Researcher: A lone phenylalanine sits among the charged and polar strands of this site, on the single-stranded DNA-binding protein of Francisella sp. SYW-9.

The target is: MSTLNRLTLIGRLGQDPEVKTTEKGLKIANFSIATNGGSKDNPTTTWHRLTVFDKSAEFVEQYYHKGDLVLVDGELENRAYNDKDGNKKYQLQIKVRRTQPLSSARSTNNSDNIPTMEDLNTVDDIAY

The starting minibinder is: GFFDLSAEEKAQLIEDAKEDEYLGPYADEIPGMSESEAMDLMADIAAEIDDEDELYDFLYDFWFFYDNVRDDQ

Folding the sequences together gives this model.
């Protein structure tokens, strides 16, 4: 029987991405996005920490900025480890398969200068 | 790191990593590496992985491991 493990988030960056580059040119980009939930009387904000590599990190470095609305598609992985007492603990990780910009907090003109998925296909910036 | 792990929790992650095909040979050395050294090791190993899905999983595994066991947090 087939199973499904997919996550889709649409959220805003809290800060500009932190991007690091190895001597061989491999890039790592870390960023967080906020999603809103809860009710009118009890609103909540959930922060999602994301890491992307290589071509996706290059794209994120160029196009993602604080306040931008972005889409993230990926898979959930719940990584297990044991603490000092032998208790099993879990750390949730998002493995990003695709991300794209939706709107820019920095743009104020009448046209949207943020790349579309069609533009992204020509930049080779999809997460691998 | 990503979580604030105790010394015992870090030690357990290091022991678990020894069974990993790619992390295993370096599991005891990685915690003491600078970020630059760890990133360069990650890139060196990544260059030897041909399968894209395997490479993708490795990159997440390595970064998760280093970020949680590094001594210079």
């Amino acid at each position: 029987m087939s199973t499904l493990n997919r996550l889709t988030l649409i959220g805003r960056l809290g800060q500009d991405p932190e991007v690091k580059t190895t001597e061989k040119g491999l890039k790592i980009a870390n960023f967080s996005i906020a999603t809103n939930g809860g009710s009118k009387d009890n609103p909540t904000t959930t922060w999602h920490r994301l890491t992307v590599f290589d071509k996706s990190a290059e794209f994120v470095e160029q196009y993602y900025h604080k306040g931008d609305l972005v889409l993230v598609d990926g898979e959930l992985e719940n990584r297990a480890y044991n603490d000092k007492d032998g208790n099993k603990k879990y750390q949730l990780q998002i493995k990003v398969r695709r991300t794209q910009p939706l709107s820019s907090a920095r743009s104020t003109n009448n046209s949207d200068n943020i790349p579309t998925m069609e533009d992204l296909n020509t930049v080779d910036d999809i997460a691998y | 790191g990503f979580f604030d792990l105790s010394a015992e929790e870090k030690a357990q992650l290091i022991e678990d990593a020894k069974e990993d095909e790619y992390l295993g040979p370096y599991a005891d050395e990685i915690p003491g590496m600078s970020e630059s050294e760890a990133m360069d090791l990650m890139a060196d190993i990544a260059a030897e992985i041909d399968d894209e899905d395997e490479l993708y999983d490795f990159l997440y595994d390595f970064w998760f491991f280093y970020d949680n066991v590094r001594d210079d947090q």

Modeller: That phenylalanine is the target's F53. Every change is in the binder, and the residues it contacts are the target's. All structures and outcomes here come from computational prediction of the interface, not from measurement.

Researcher: The first round changes M to W at position 42 and N to F at position 68. M42 rests against I28, and N68 grazes Q91.

Modeller: The pair ranks worse than the parent, the best design so far. No reliable placement emerges, so crowding by the new rings is only a guess.

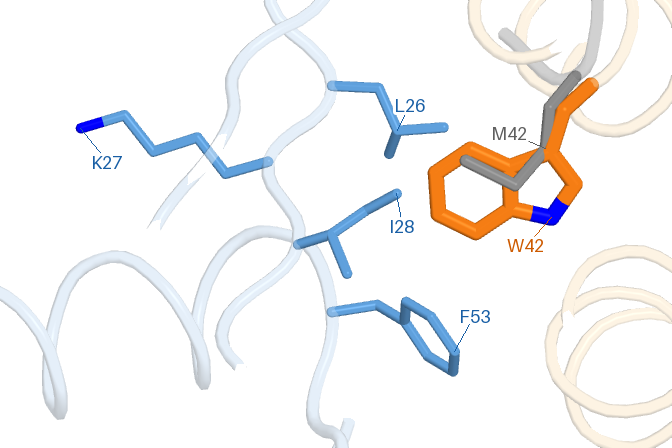
M to W at position 42 near target L26, I28 and F53, with the old side chain gray, the new one orange and target residues blue. In every panel, a dashed line is a polar contact in that particular model; a bond that most other predictions lack is treated as absent in the text.

Researcher: What about Y to M at position 56 and D to E at position 61? Y56 lies along K95, V96 and R97, hydrogen-bonding to V96's backbone. D61 pairs with R79, near the like-charged E77.

Modeller: They score level with the parent, which stays. M56 only brushes V96, and E61 only brushes R79, so the old contacts seem dispensable here.

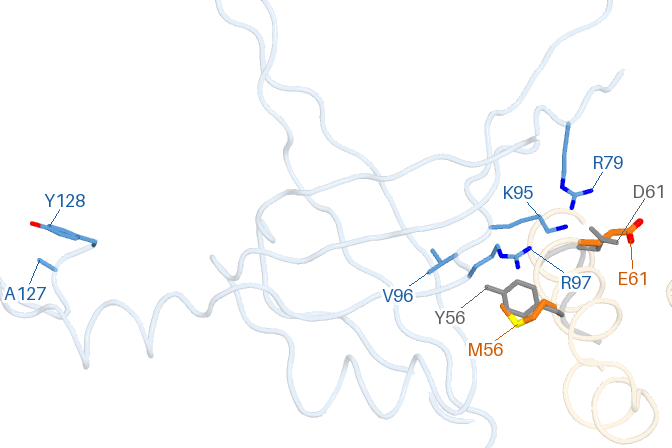
Y to M at position 56 and D to E at position 61, with target R79, K95, V96 and R97.

Researcher: Next, F to W at position 3 and D to L at position 44? F3, in a loop, touches Q91, and D44 forms a salt bridge with K24.

Modeller: A predicted loss, with the binding geometry uncertain. Leucine cannot form that salt bridge, but either change could be responsible.

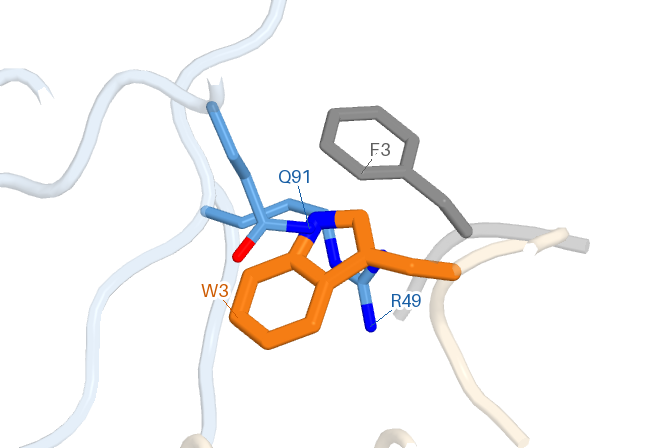
F to W at position 3, overlaid on the parent's pose, with target R49 and Q91.

Researcher: And F to L at position 3 with F to I at position 64? F3 meets Q91, and F64 leans on R79 and Q91.

Modeller: That is predicted to be tolerated, without displacing the parent. Neither ring appears essential, though the variant's placement is too doubtful to read contacts from.

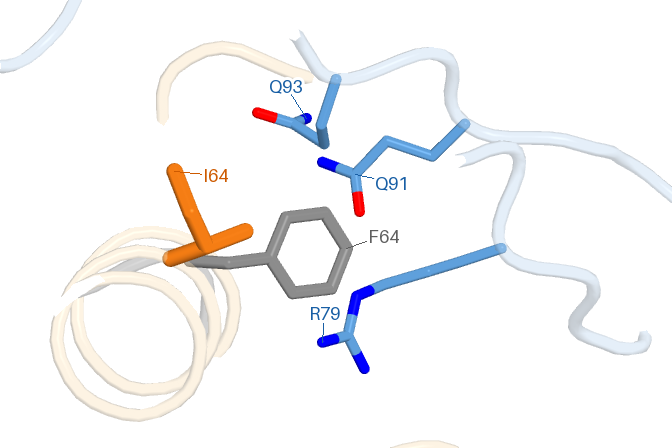
F to I at position 64, with target R79, Q91 and Q93.

Researcher: Take E to R at position 8 and Y to W at position 60. E8 touches K84. Y60 contacts T51, F53, Q93 and K95, and hydrogen-bonds to the backbones of T51 and V96.

Modeller: The variant underperforms in silico and has no dependable pose. Tryptophan lacks tyrosine's hydroxyl, and arginine might repel K84; either could matter.

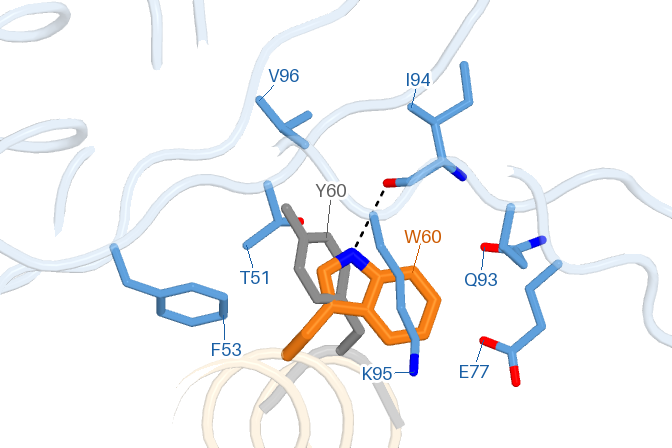
Y to W at position 60, with target T51, F53, Q93, K95 and V96.

Researcher: How about Y to R at position 56 and W to Y at position 63? Y56 lines the K95 to R97 stretch, and W63 covers I28 and F53.

Modeller: A large predicted gain, making this the new parent. R56 forms a salt bridge with E75, despite lying against the positive R97. Y63 keeps both hydrophobic contacts, adds T51 and hydrogen-bonds to N30. Both plausibly help by reaching polar partners, even as the binder's M39 leaves K20 and T21.

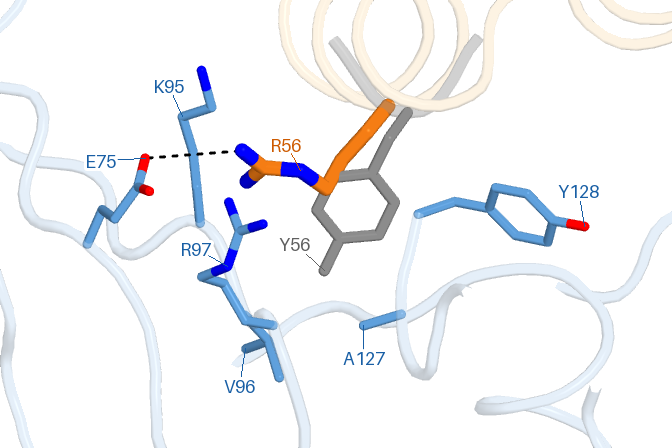
Y to R at position 56, with target E75, K95, V96 and R97.

Researcher: Then F to E at position 2 and F to N at position 64? In this parent F2 touches Q91, while F64 skims Q91 and Q93.

Modeller: The ranking is essentially unchanged, and the parent stands. E2 finds no lasting partner, while N64 hydrogen-bonds to Q93. Either the effects cancel or both rings contribute little.

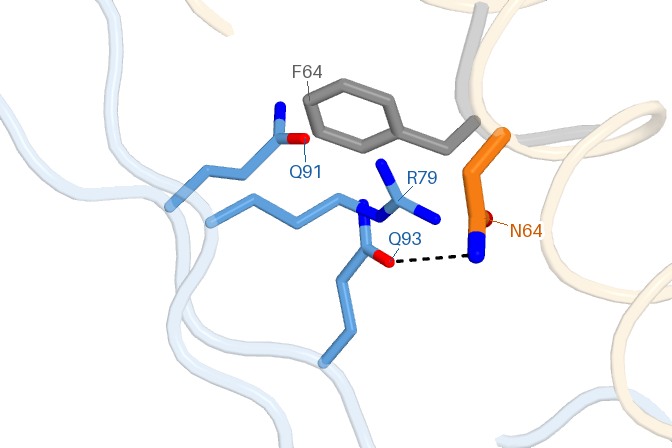
F to N at position 64, with target R79, Q91 and Q93.

Researcher: What of D to Q at position 16 and D to N at position 40? D16 grazes Y81. D40 hydrogen-bonds to E23's backbone, close to its negative side chain.

Modeller: This scores above the parent and replaces it. N40 keeps the bond without the like charge, probably easing repulsion, and Q16 bonds to A80's backbone. The binder's R56 also gains backbone bonds to K95 and V96, and its D61 pairs with K95, so the credit cannot be divided.

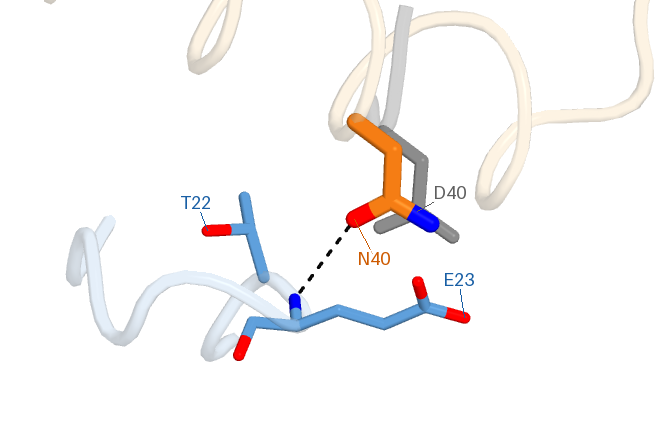
D to N at position 40, with target T22 and E23.

Researcher: Now A to I at position 43 and R to K at position 56? A43 sits against T22 and L26. R56 holds E75 and the K95 and V96 backbones.

Modeller: These are predicted to be severely damaging, and no trustworthy complex forms. Isoleucine may be too bulky, or lysine may fail to reproduce arginine's hydrogen bonds.

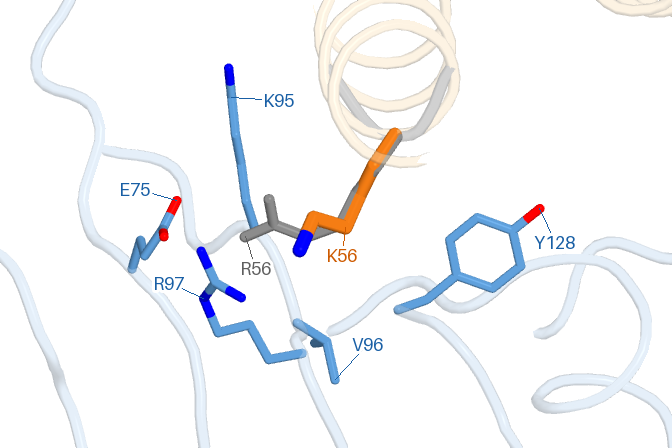
R to K at position 56, overlaid on the parent's pose, with target E75, K95 and V96.

Researcher: Consider F to L at position 64 and N to D at position 68. F64 rests on Q93, and N68 hydrogen-bonds to Q91.

Modeller: They rank far worse. L64 touches R79 and Q93, and D68 pairs with R79. However, the binder's D61 loses R79 and its R56 loses both backbone bonds. The new salt bridge may come at the expense of existing contacts.

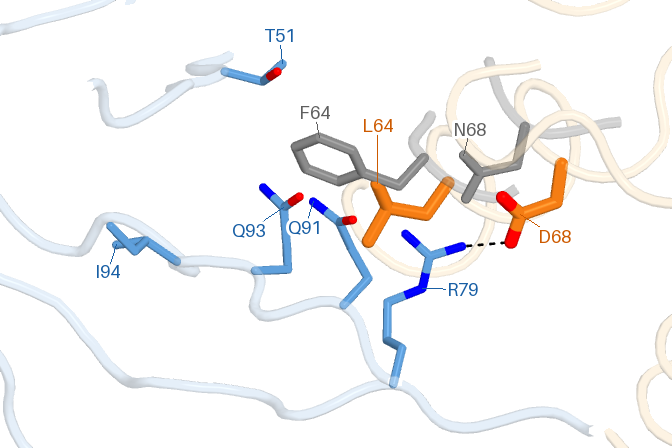
F to L at position 64 and N to D at position 68, with target R79, Q91 and Q93.

Researcher: Suppose Q to Y at position 12 accompanies R to D at position 56. Q12 touches Y81, and R56 has its salt bridge to E75 and its backbone bonds.

Modeller: The result scores below the parent. Y12 still meets Y81, but D56 makes only glancing contact with K95. A short acid cannot pair with E75, which likely contributes.

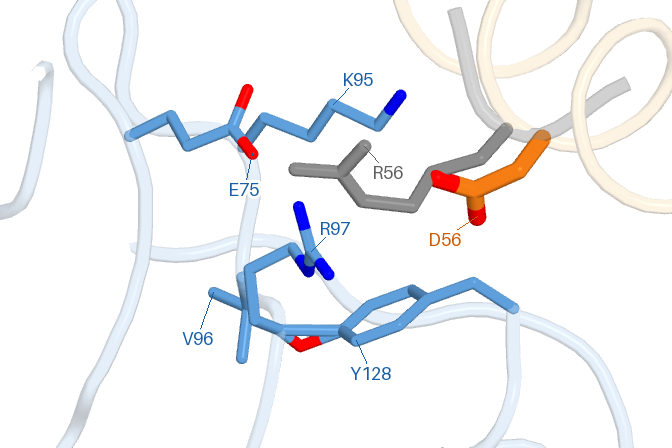
R to D at position 56, with target E75, K95, V96 and R97.

Researcher: And Q to S at position 12 with D to Q at position 67? Q12 lies against Y81, and D67 has no regular partner.

Modeller: The pair outperforms the parent in silico and carries forward. S12 hydrogen-bonds to N82's backbone, perhaps because a small polar side chain fits close to the strand. Q67 stays unengaged, so contacts reveal no role for it. The binder's D61 loses K95, and its R56 now sits near that positive charge.

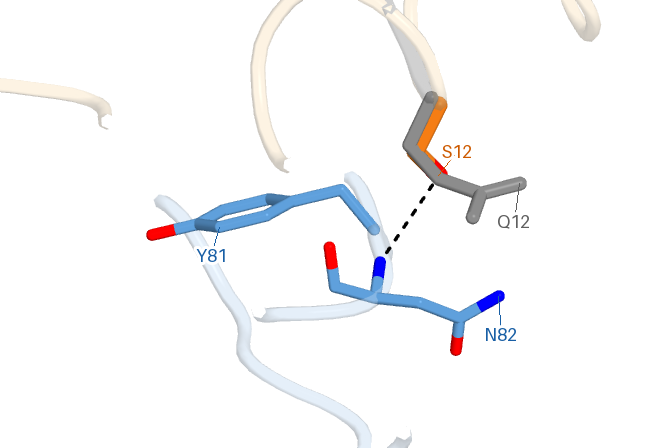
Q to S at position 12, with target Y81 and N82.

Researcher: What happens with A to L at position 43 and D to L at position 57? A43 nestles by T22 and L26, and D57 pairs with K95.

Modeller: A large predicted loss, with no convincing pose. Both enlargements of A43 accompany steep drops, suggesting limited room, but neither stands alone, and this round also removes the acid facing K95.

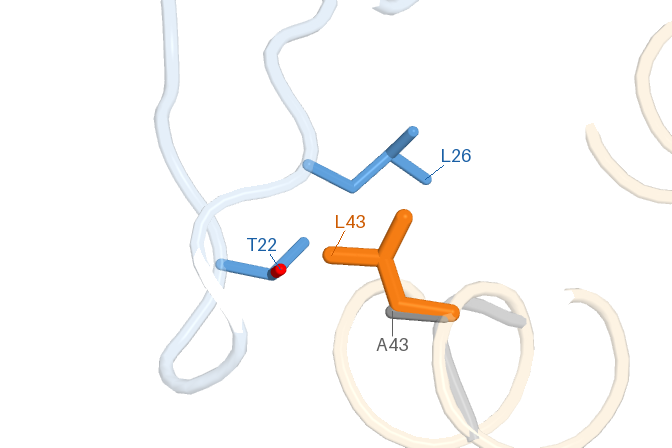
A to L at position 43, overlaid on the parent's pose, with target T22 and L26.

Researcher: Take L to F at position 5 and Y to N at position 63. L5 touches Y81. Y63 spans I28, T51 and F53 and bonds to N30.

Modeller: That scores far below the parent. F5 retains Y81, whereas N63 keeps only F53, and the binder's Y60 slips off V96. Asparagine is probably too short to cover this patch.

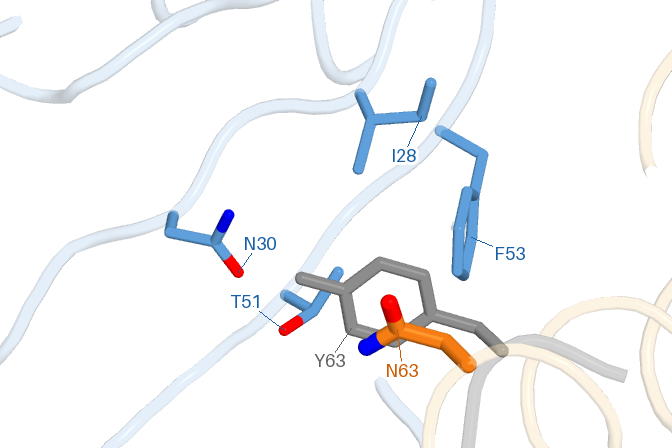
Y to N at position 63, with target I28, N30, T51 and F53.

Researcher: How do L to W at position 13 and M to L at position 39 fare? L13 contacts Y81, and M39 contacts I28.

Modeller: They are predicted to be advantageous and give the next parent. W13 spreads across R79, Y81 and Q91, L39 shifts to K20, and the binder's D61 regains K95. The broad indole plausibly suits these long side chains, though its effect is not isolated.

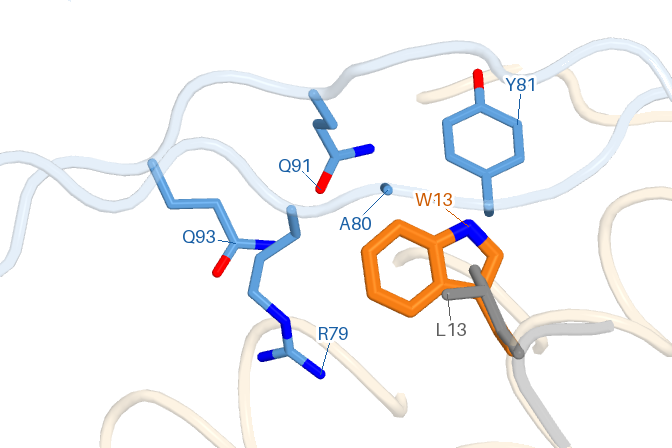
L to W at position 13, with target R79, Y81 and Q91.

Researcher: Next, Q to R at position 16 and L to I at position 59? Q16 bonds to A80's backbone, and L59 lies against F53 and Y128.

Modeller: The variant underperforms badly in silico, and its placement is unresolved. Isoleucine's early branch might fit poorly against F53, or arginine might be unwelcome near the target's R79.

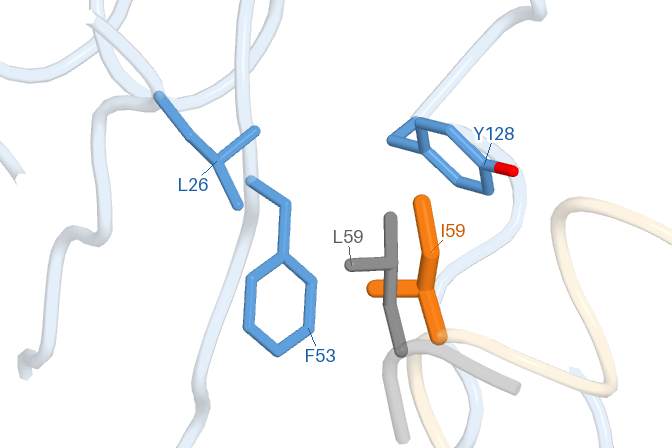
L to I at position 59, with target L26, F53 and Y128.

Researcher: What about Y to L at position 63 and F to M at position 64? Y63 engages I28, N30, T51 and F53, while F64 touches Q93.

Modeller: It ranks much worse. M64 reaches R79, Q91 and Q93, but L63 retains only F53, and the binder's M42 loses that ring. The resemblance to N63 suggests that position 63 needs aromatic reach, beyond hydrophobicity alone.

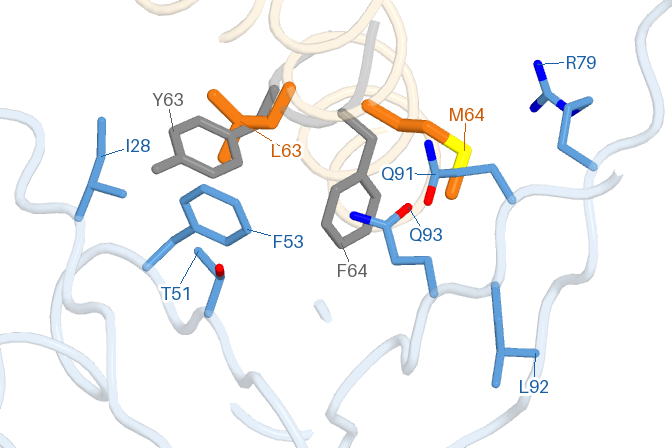
Y to L at position 63 and F to M at position 64, with target I28, T51, F53, R79 and Q93.

Researcher: And E to F at position 9 with R to K at position 56? E9 touches Y81 and D83 and pairs with K89. R56 engages E75, Y128 and the K95 and V96 backbones.

Modeller: The predicted loss is large. F9 keeps only Y81. K56 touches K95 and Y128 and bonds to V96's backbone, but misses E75. The binder's S12 and W13 also lose N82 and Y81, respectively. Both lysine variants fall sharply, hinting that charge alone cannot replace arginine, although each carries another change.

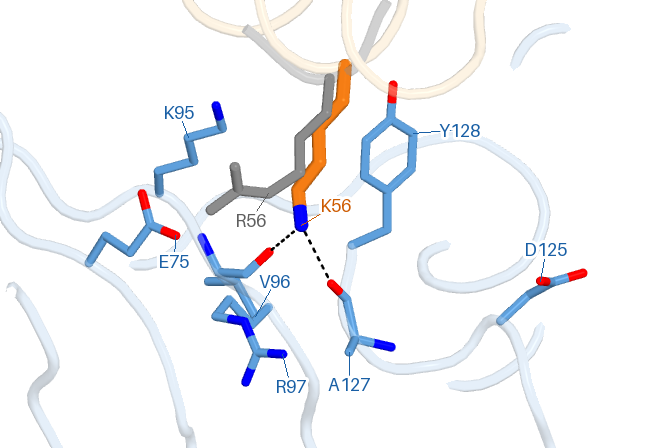
R to K at position 56, with target E75, K95, V96 and Y128.

Researcher: Which design is best overall?

Modeller: The one that introduces W13 and L39, also carrying S12, Q16, N40, R56, Y63 and Q67. It ranks far better than the start, with a confidently predicted interface.

Its sequence is: GFFDLSAEEKASWIEQAKEDEYLGPYADEIPGMSESEALNLMADIAAEIDDEDELRDFLYDFYFFYQNVRDDQ

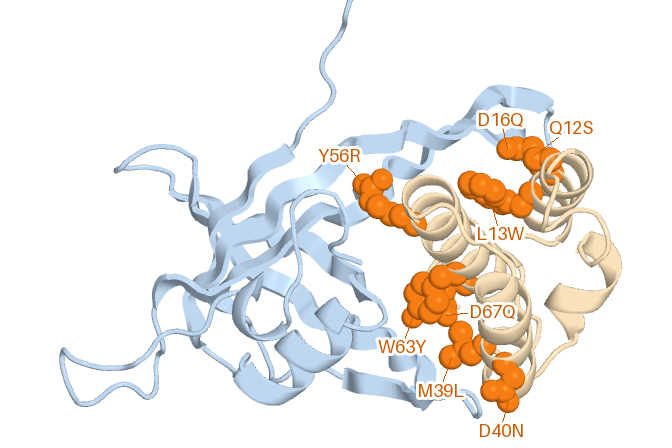
The final complex, with the target pale blue, the binder pale orange and side chains that differ from the start as orange spheres.

Researcher: What does this target want from a binder?

Modeller: The predictions favor a fourth helix that covers the target's F53 with L59, Y60 and Y63, the tyrosines adding hydrogen bonds. They favor arginine at position 56, reaching E75 and the strand backbone, and acids at 57 and 61 facing K95 and R79. On the first helix, the preferred set is an acid at 9 for K89, neutral polar residues at 12 and 16 for the target's backbone, and a broad ring at 13 against Y81. On the third, it is a neutral amide at 40 beside E23 and a small residue at 43.

Positions 2 and 64 accept some substitutions. The predictions argue against bulk at 43, smaller non-aromatic residues at 63, and lysine or aspartate at 56. Because the changes come in pairs, each single-position preference remains an inference.